# Reshaping a minibinder against the truncated hemoglobin GlbO

We start with a 67-residue helical minibinder that lays its first and third helices against GlbO, a group 2 truncated hemoglobin from Actinomycetes. All structures and binding effects here are computed, not measured, and may be mistaken.

Target: MEAMEPQQQSFYDAVGGAKTFDAIVSRFYEQVAEDEILRPLYPEKDLSGAEARLRMFLEQYWGGPRTYSEQRGHPRLRMRHMPFRITPIERDAWLRCMHTAVASIDAQTLDDERRRELLAYLEMAAHSLVNSAF

Starting binder: ESLDDRVISAVEFIQHEGARGGRREEALREIRRLYREYRDRLSPESRADVERHIRFLAAEVERERRR

Co-folded model of the target and the binder:
Amino acid sequence: MEAMEPQQQSFYDAVGGAKTFDAIVSRFYEQVAEDEILRPLYPEKDLSGAEARLRMFLEQYWGGPRTYSEQRGHPRLRMRHMPFRITPIERDAWLRCMHTAVASIDAQTLDDERRRELLAYLEMAAHSLVNSAF
Amino acid sequence: ESLDDRVISAVEFIQHEGARGGRREEALREIRRLYREYRDRLSPESRADVERHIRFLAAEVERERRR
Repeated sequence: MEAMEPQQQSFYDAVGGAKTFDAIVSRFYEQVAEDEILRPLYPEKDLSGAEARLRMFLEQYWGGPRTYSEQRGHPRLRMRHMPFRITPIERDAWLRCMHTAVASIDAQTLDDERRRELLAYLEMAAHSLVNSAF
Repeated sequence: ESLDDRVISAVEFIQHEGARGGRREEALREIRRLYREYRDRLSPESRADVERHIRFLAAEVERERRR
């Protein structure tokens, strides 16, 4: 007989699911579009593809749909196929844009503990994105 | 593809799947085992990167245990 595992609400569901991740990633890319440091890293004129990829990646990481894996295969935070190289200056700009984006979500939607967890991940991820260029 | 790239890709995949599936403790154990296996063959930069992933995941596991 198949046993039902205890169901715990995923992080994704607890923070409002797709609506919240859409808001975070959209706010992030609004800033990227105007950021003198980050914008040049994206060769494409339309950032909507990059936005969709990041949204699907984060949604999946935090317990949401597996859309990223279904469309893009093996999940990779840092990829040897990254469209750009990241320096510490670019890392800091990335984190600034992310911090602002996450801060735009109200505390009723993203409680303090889960906000810290999300930011801790993004900080870890940003440090891992830095290339050892040269 | 270098050994370092392959190991880091595996670490990222294991961490991502563990986080997505709510099995962070299992992911942490697997990443530690993988690191022990390859550590001496990785560059200093790659060792630091894998260790960063380990420290982060260990902190997540501890927060989940207290919740």

Binder helix 1 runs past target F57 and Y61 and the loops carrying R66 and H74 to R78. Binder helix 3 follows the target helix from E113 to S128. Each step modifies the best binder so far, our working design.

## E1D/I8F

Binder E1 and I8 only graze target R76 and R78, respectively. For this binder, E1D/I8F is predicted to hinder binding. In a different pose, D1 pairs with target R72 and F8 nestles among target L54, F57, W94 and Y121. Burying that ring may come at the expense of the original fit.

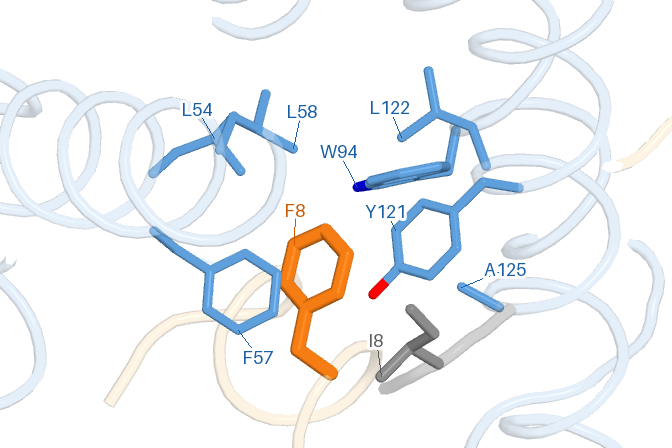
I8F near target F57, W94 and Y121, with the old binder laid onto the new pose (old side chain gray, new orange, target blue). Here and below, any dashes link polar atoms that lie close in one sampled model; the text follows the consensus of the predictions, so the two can differ.

## E1M/F13E/Q15H

Binder E1 brushes target R76, F13 rests on target H74 and P75, and Q15 hydrogen-bonds to target Y61. This variant is modelled as a far stronger binder and becomes the working design. M1 lies against target M79, E13 hydrogen-bonds to target H74, and H15 keeps the Y61 bond while pressing against target Y61 and M124. Added nonpolar contact and the new hydrogen bond could both contribute, but we cannot separate them.

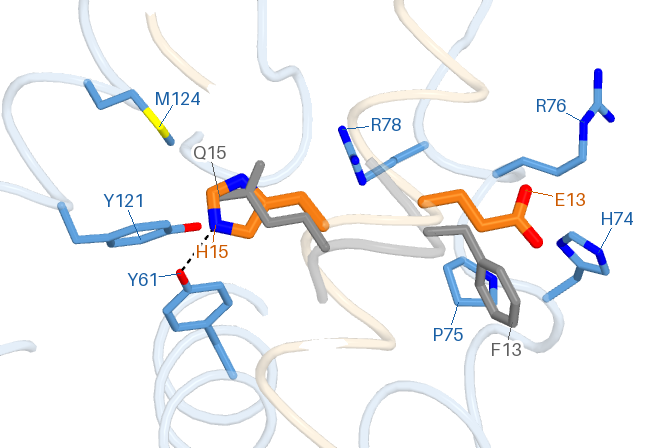
Q15H and F13E with target Y61, H74, P75 and M124.

## S9N/G21L

In helix 1, S9 skims target M79 and G21 has no lasting partner. Our screen predicts greatly weakened binding. The binder docks differently, with N9 at target P75 and R78, and L21 at target M4 and P6. The added leucine may favor this competing placement.

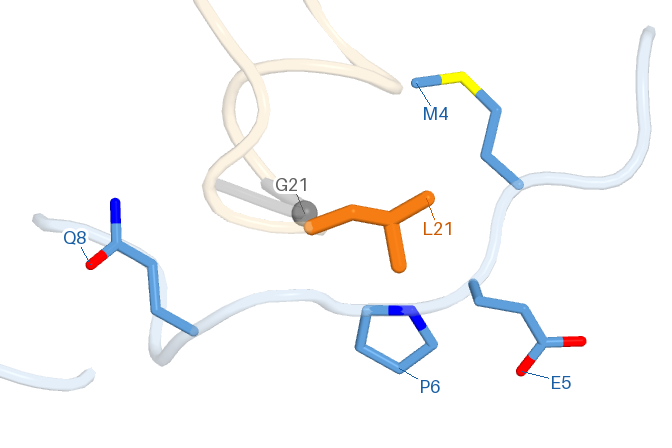
G21L near target M4, P6 and Q8, with the old binder laid onto the new pose.

## E12A/R20Q

Binder E12 now only brushes target R78 and S128, while R20 leans on target Q60 and R66. The pair is expected to hinder binding. Q20 hydrogen-bonds to target G64 and R66, but the pose shifts and binder E13 loses target H74. Separating two positive charges apparently does not compensate.

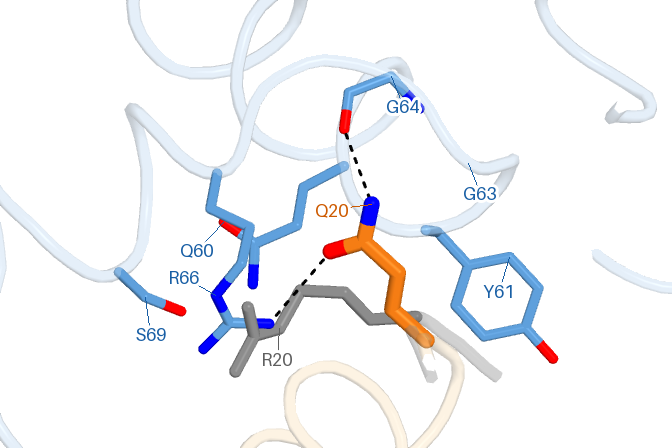
R20Q with target Q60, G64 and R66.

## M1L/E17P

Binder M1 touches target M79, and E17 grazes target S69 and P75. We get a much weaker predicted binder, with no reliable placement. Proline lacks the backbone NH that a helix needs, so it may distort helix 1.

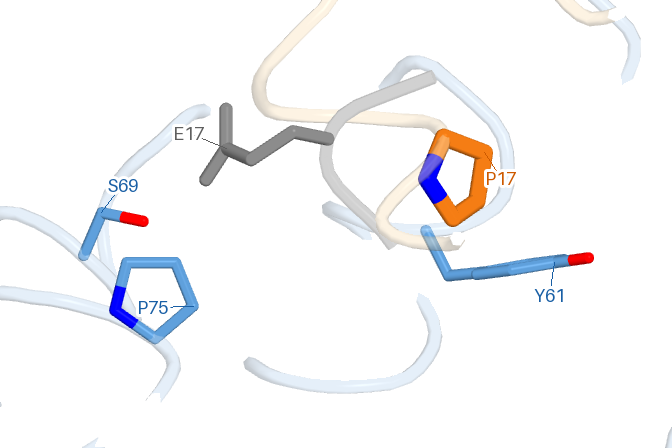
E17P, overlaid on the earlier pose, near target S69 and P75.

## E13P/D49P/F56I

Binder E13 bonds to target H74, D49 skims target S128, and F56 covers target A120, Y121 and M124. The calculation has binding falling sharply. No dependable pose emerges, plausibly because both contacting helices receive a proline.

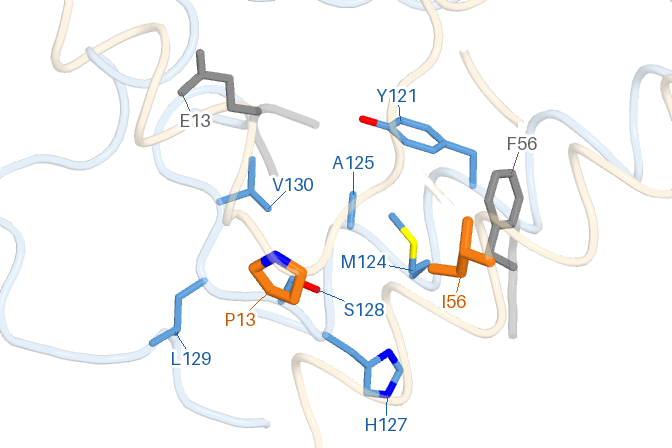
F56I and E13P, overlaid on the earlier pose, with target Y121, M124 and S128.

## D49W/E62A

In helix 3, D49 just reaches target S128, and E62 makes no stable contact. For this binder, D49W/E62A is predicted to help binding, and we carry it forward. W49 lies against target S128 and hydrogen-bonds to its backbone, while binder R24 gains a salt bridge to target E117. Tryptophan's broad ring plausibly fills space that aspartate cannot, although A62, still without a partner, could stabilize the helix.

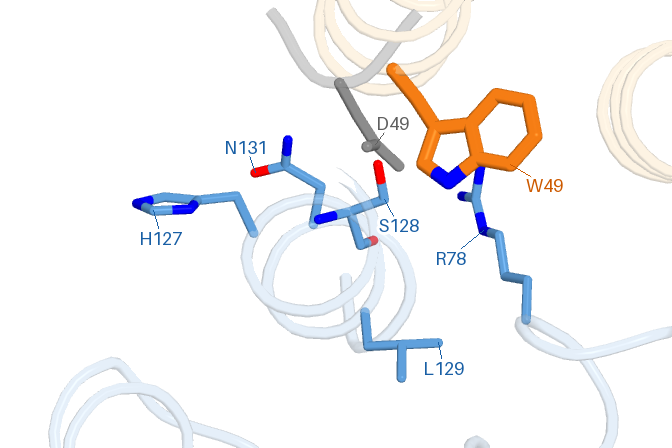
D49W with target R78, H127 and S128.

## E45R/R67N

Binder E45, in helix 3, has no regular partner, and terminal R67 brushes target E113 and E117. The variant is computed to be a far weaker binder. R45 grazes target N131 and S132, while N67 holds nothing. Removing a positive charge near the target's glutamates may be costly.

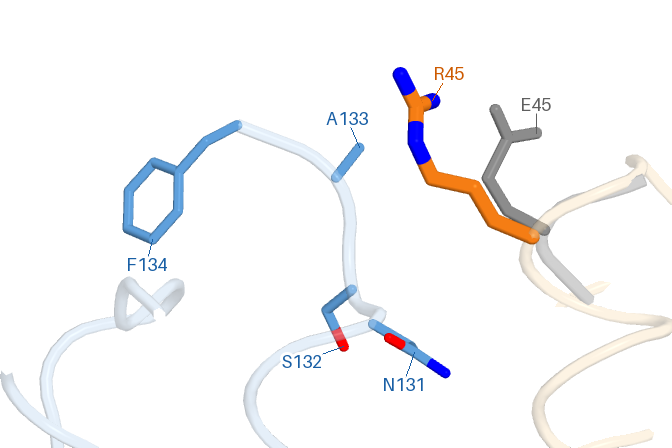
E45R with target N131 and S132.

## I8T/S9A

In helix 1, I8 rests on target R78, while S9 is unengaged. Our screen predicts a large loss of binding. Neither new residue keeps a contact. Isoleucine's fit against the arginine may matter, though the contacts hardly explain so large an effect.

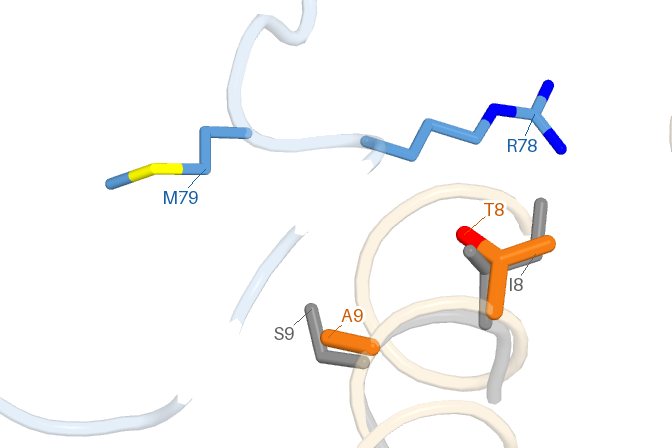
S9A and I8T with target R78 and M79.

## H15G/R20H/H53Q

Binder H15 engages target Y61 and Y121, R20 bonds to the backbone of target Y61 and G64, and H53 meets target M124 and S128. These replacements are expected to hinder binding severely. The pose is unresolved. Both helices are altered at the interface, and flexible glycine may also loosen helix 1.

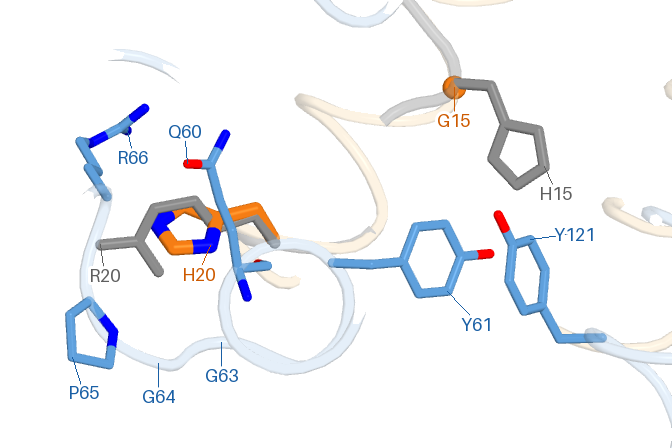
R20H and H15G, overlaid on the earlier pose, near target Y61, G64 and Y121.

## E12K/E13R/E17R

Binder E12 bonds to the backbone of target L77 and R78, E13 touches target H74, and E17 forms a salt bridge with target R66. This makes a much weaker binder in the model, without a trustworthy pose. Reversing these charges probably sets helix 1 against the target's arginine-rich surface electrostatically.

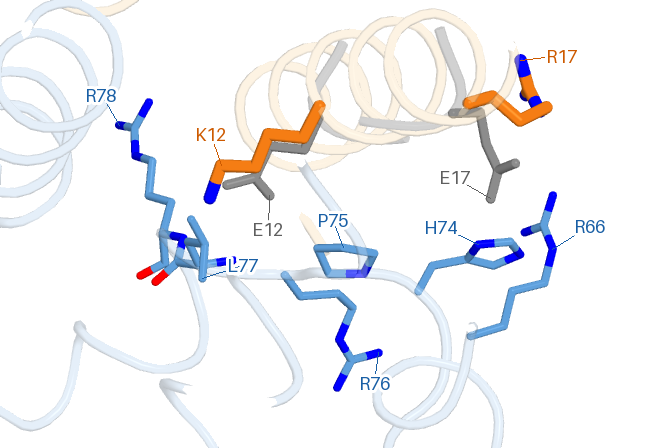
E12K and E17R, overlaid on the earlier pose, near target R66, R76 and R78.

## H16G/W49D

Binder H16 sits among target F57, Y61 and P75, and W49 holds target S128. The calculation points to greatly weakened binding and settles on no placement. Earlier designs dock with D49, so suspicion falls on glycine emptying position 16, though its effect is not isolated.

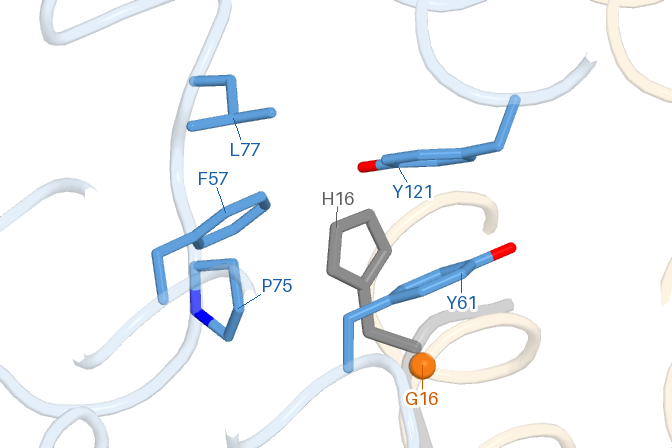
H16G, overlaid on the earlier pose, near target F57, Y61 and P75.

## E12L/E13H/E45F

Binder E12 grips the backbone of target L77 and R78, E13 meets target H74, and E45 is free. Together, the replacements are predicted to hinder binding heavily. The pose is uncertain. Leucine's side chain cannot accept hydrogen bonds as glutamate's does, which is one likely cost.

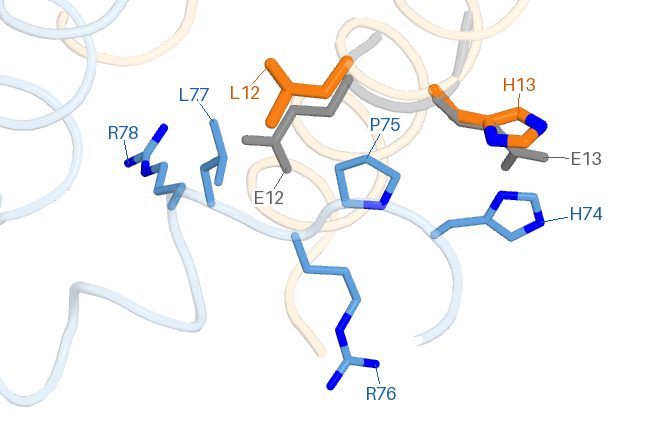
E12L and E13H, overlaid on the earlier pose, near target H74, L77 and R78.

## H16I/E45D

Binder H16 contacts target F57, Y61 and P75, while E45 still lacks a partner. This variant is a stronger predicted binder and becomes our working design. I16 keeps the same neighbors, D45 grazes target R78, and binder E12 gains a bond to the backbone of target R76. Nonpolar isoleucine probably suits those rings better than histidine does, though D45 may share the credit.

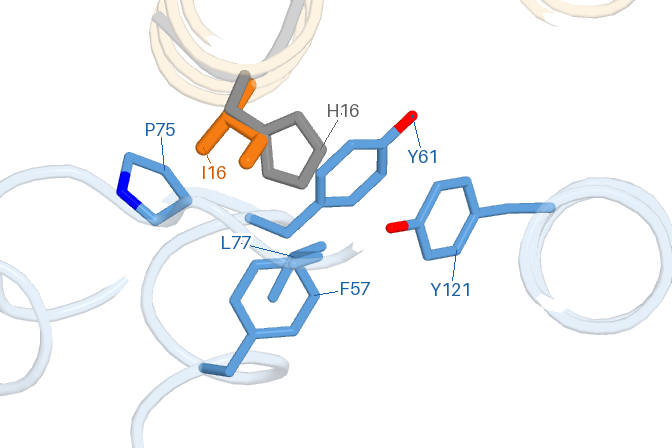
H16I with target F57, Y61 and P75.

## F56W/E60L

In helix 3, F56 lies across target A120, Y121 and M124, and E60 sits near the similarly charged target E117. Our screen predicts much weaker binding. W56 moves to target M124 and S128, L60 takes over target Y121, and binder H15 loses that tyrosine. The larger ring may upset a close fit.

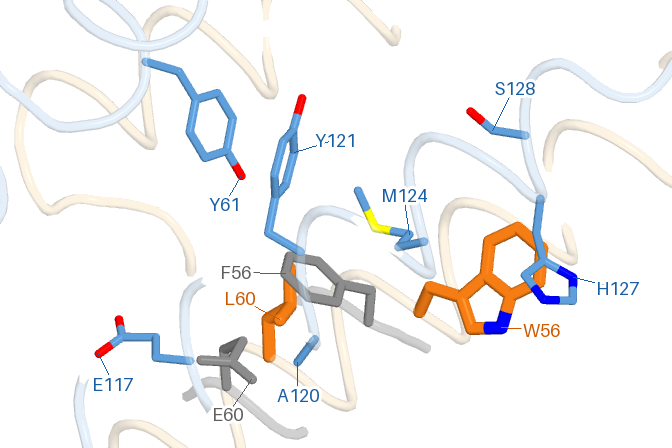
F56W and E60L with target Y121, M124 and S128.

## I16R/R20Q

Binder I16 nestles against target F57, Y61 and P75, and R20 stretches along target Q60, G63 and R66. The pair is expected to hinder binding greatly, and no convincing pose appears. Arginine probably brings charge into a nonpolar site, and R20Q has appeared in an unfavorable pair before.

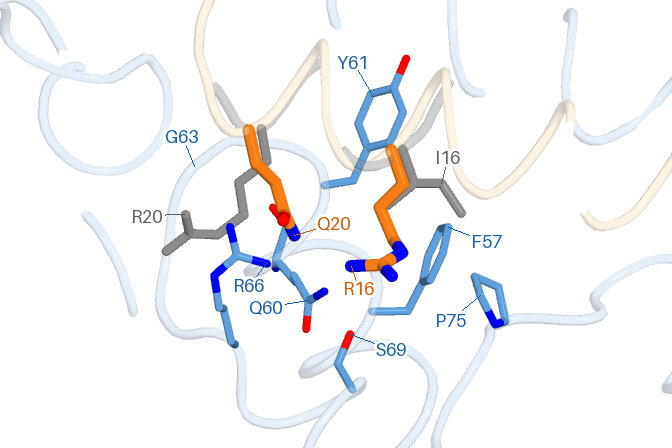
R20Q and I16R, overlaid on the earlier pose, near target F57, Y61 and R66.

## M1Y/A19F/R24Y

Binder M1 meets target M79, A19 abuts target Y61, and R24, in helix 2, skims target Y61 and W62. The variant is modelled as a far weaker binder and cannot be placed reliably. Phenylalanine may not fit where alanine does, but either tyrosine could also interfere.

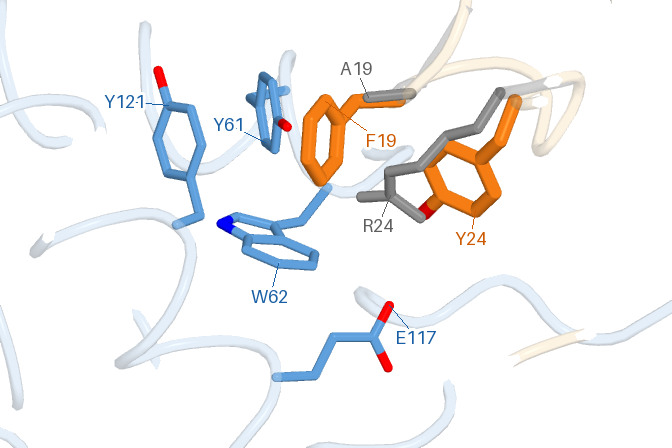
A19F and R24Y, overlaid on the earlier pose, near target Y61 and W62.

## S9F/E12Y/R52K

Binder S9 brushes target R76 and M79, E12 bonds to the target backbone from R76 to R78, and R52 rests on target M124, H127 and S128. Computed binding drops steeply, leaving the pose undetermined. The aromatic rings may crowd the site while sacrificing glutamate's hydrogen bonds.

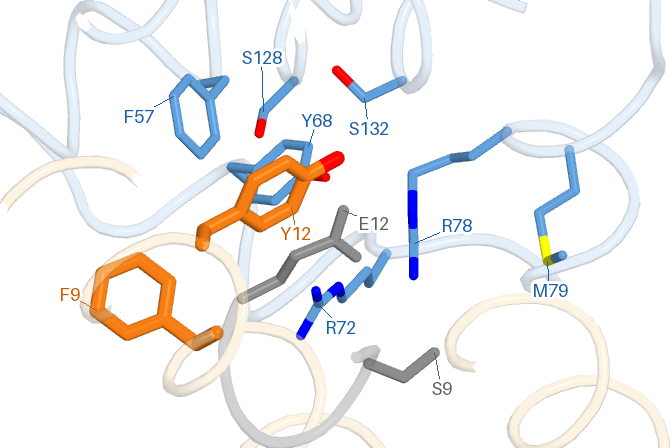
E12Y and S9F with target R72, R78 and M79.

## D5N/I8L/R67S

Binder D5 and I8 touch target M79 and R78, respectively, and R67 forms salt bridges with target E113 and E117. For this binder, the replacements are predicted to hinder binding severely. N5 grazes target M82, L8 and S67 find no lasting partners, and the pose shifts. Releasing both ends of the binder may let it slide.

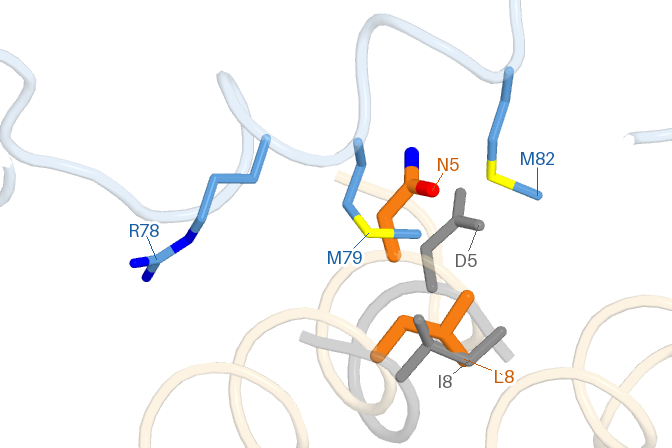
D5N and I8L with target R78, M79 and M82.

## E1M/F13E/Q15H/H16I/E45D/D49W/E62A

The best design overall combines E1M/F13E/Q15H, D49W/E62A and H16I/E45D. It is predicted to bind far more strongly than the start, with a confidently modelled interface.

Final binder: MSLDDRVISAVEEIHIEGARGGRREEALREIRRLYREYRDRLSPDSRAWVERHIRFLAAEVARERRR

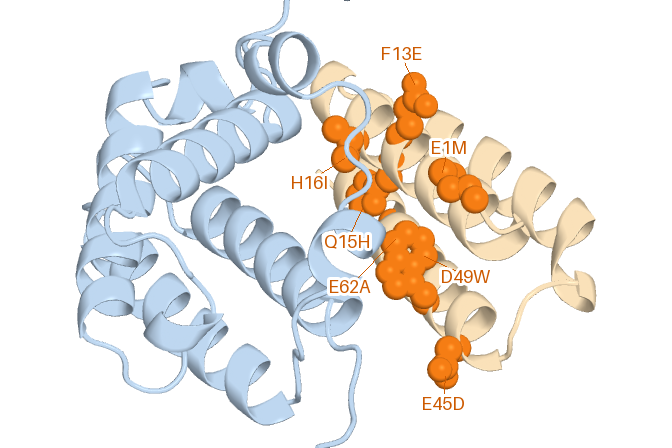
The final complex, with the target pale blue, the binder pale orange and the changed side chains as orange spheres.

So what does GlbO want? On binder helix 1, the predictions favor a snug group around target Y61: a hydrogen-bonding ring at 15, a nonpolar side chain at 16 and a small one at 19, with R20 following the adjacent target loop. They favor glutamates at binder 12, 13 and 17, facing the target's R76 to R78 backbone, H74 and R66, respectively. Binder M1 and I8 add nonpolar contact with target M79 and R78.

On helix 3, they favor tryptophan at 49 against target S128, and phenylalanine at 56 across target A120, Y121 and M124, supported by binder R52 and H53. A positive residue at binder 67 complements target E113 and E117.

The predictions argue against proline or glycine at helical contact positions, positive charges in place of helix 1's contacting glutamates, and extra bulk where the fit is already close. Because every step combines replacements, each single-position preference remains an inference.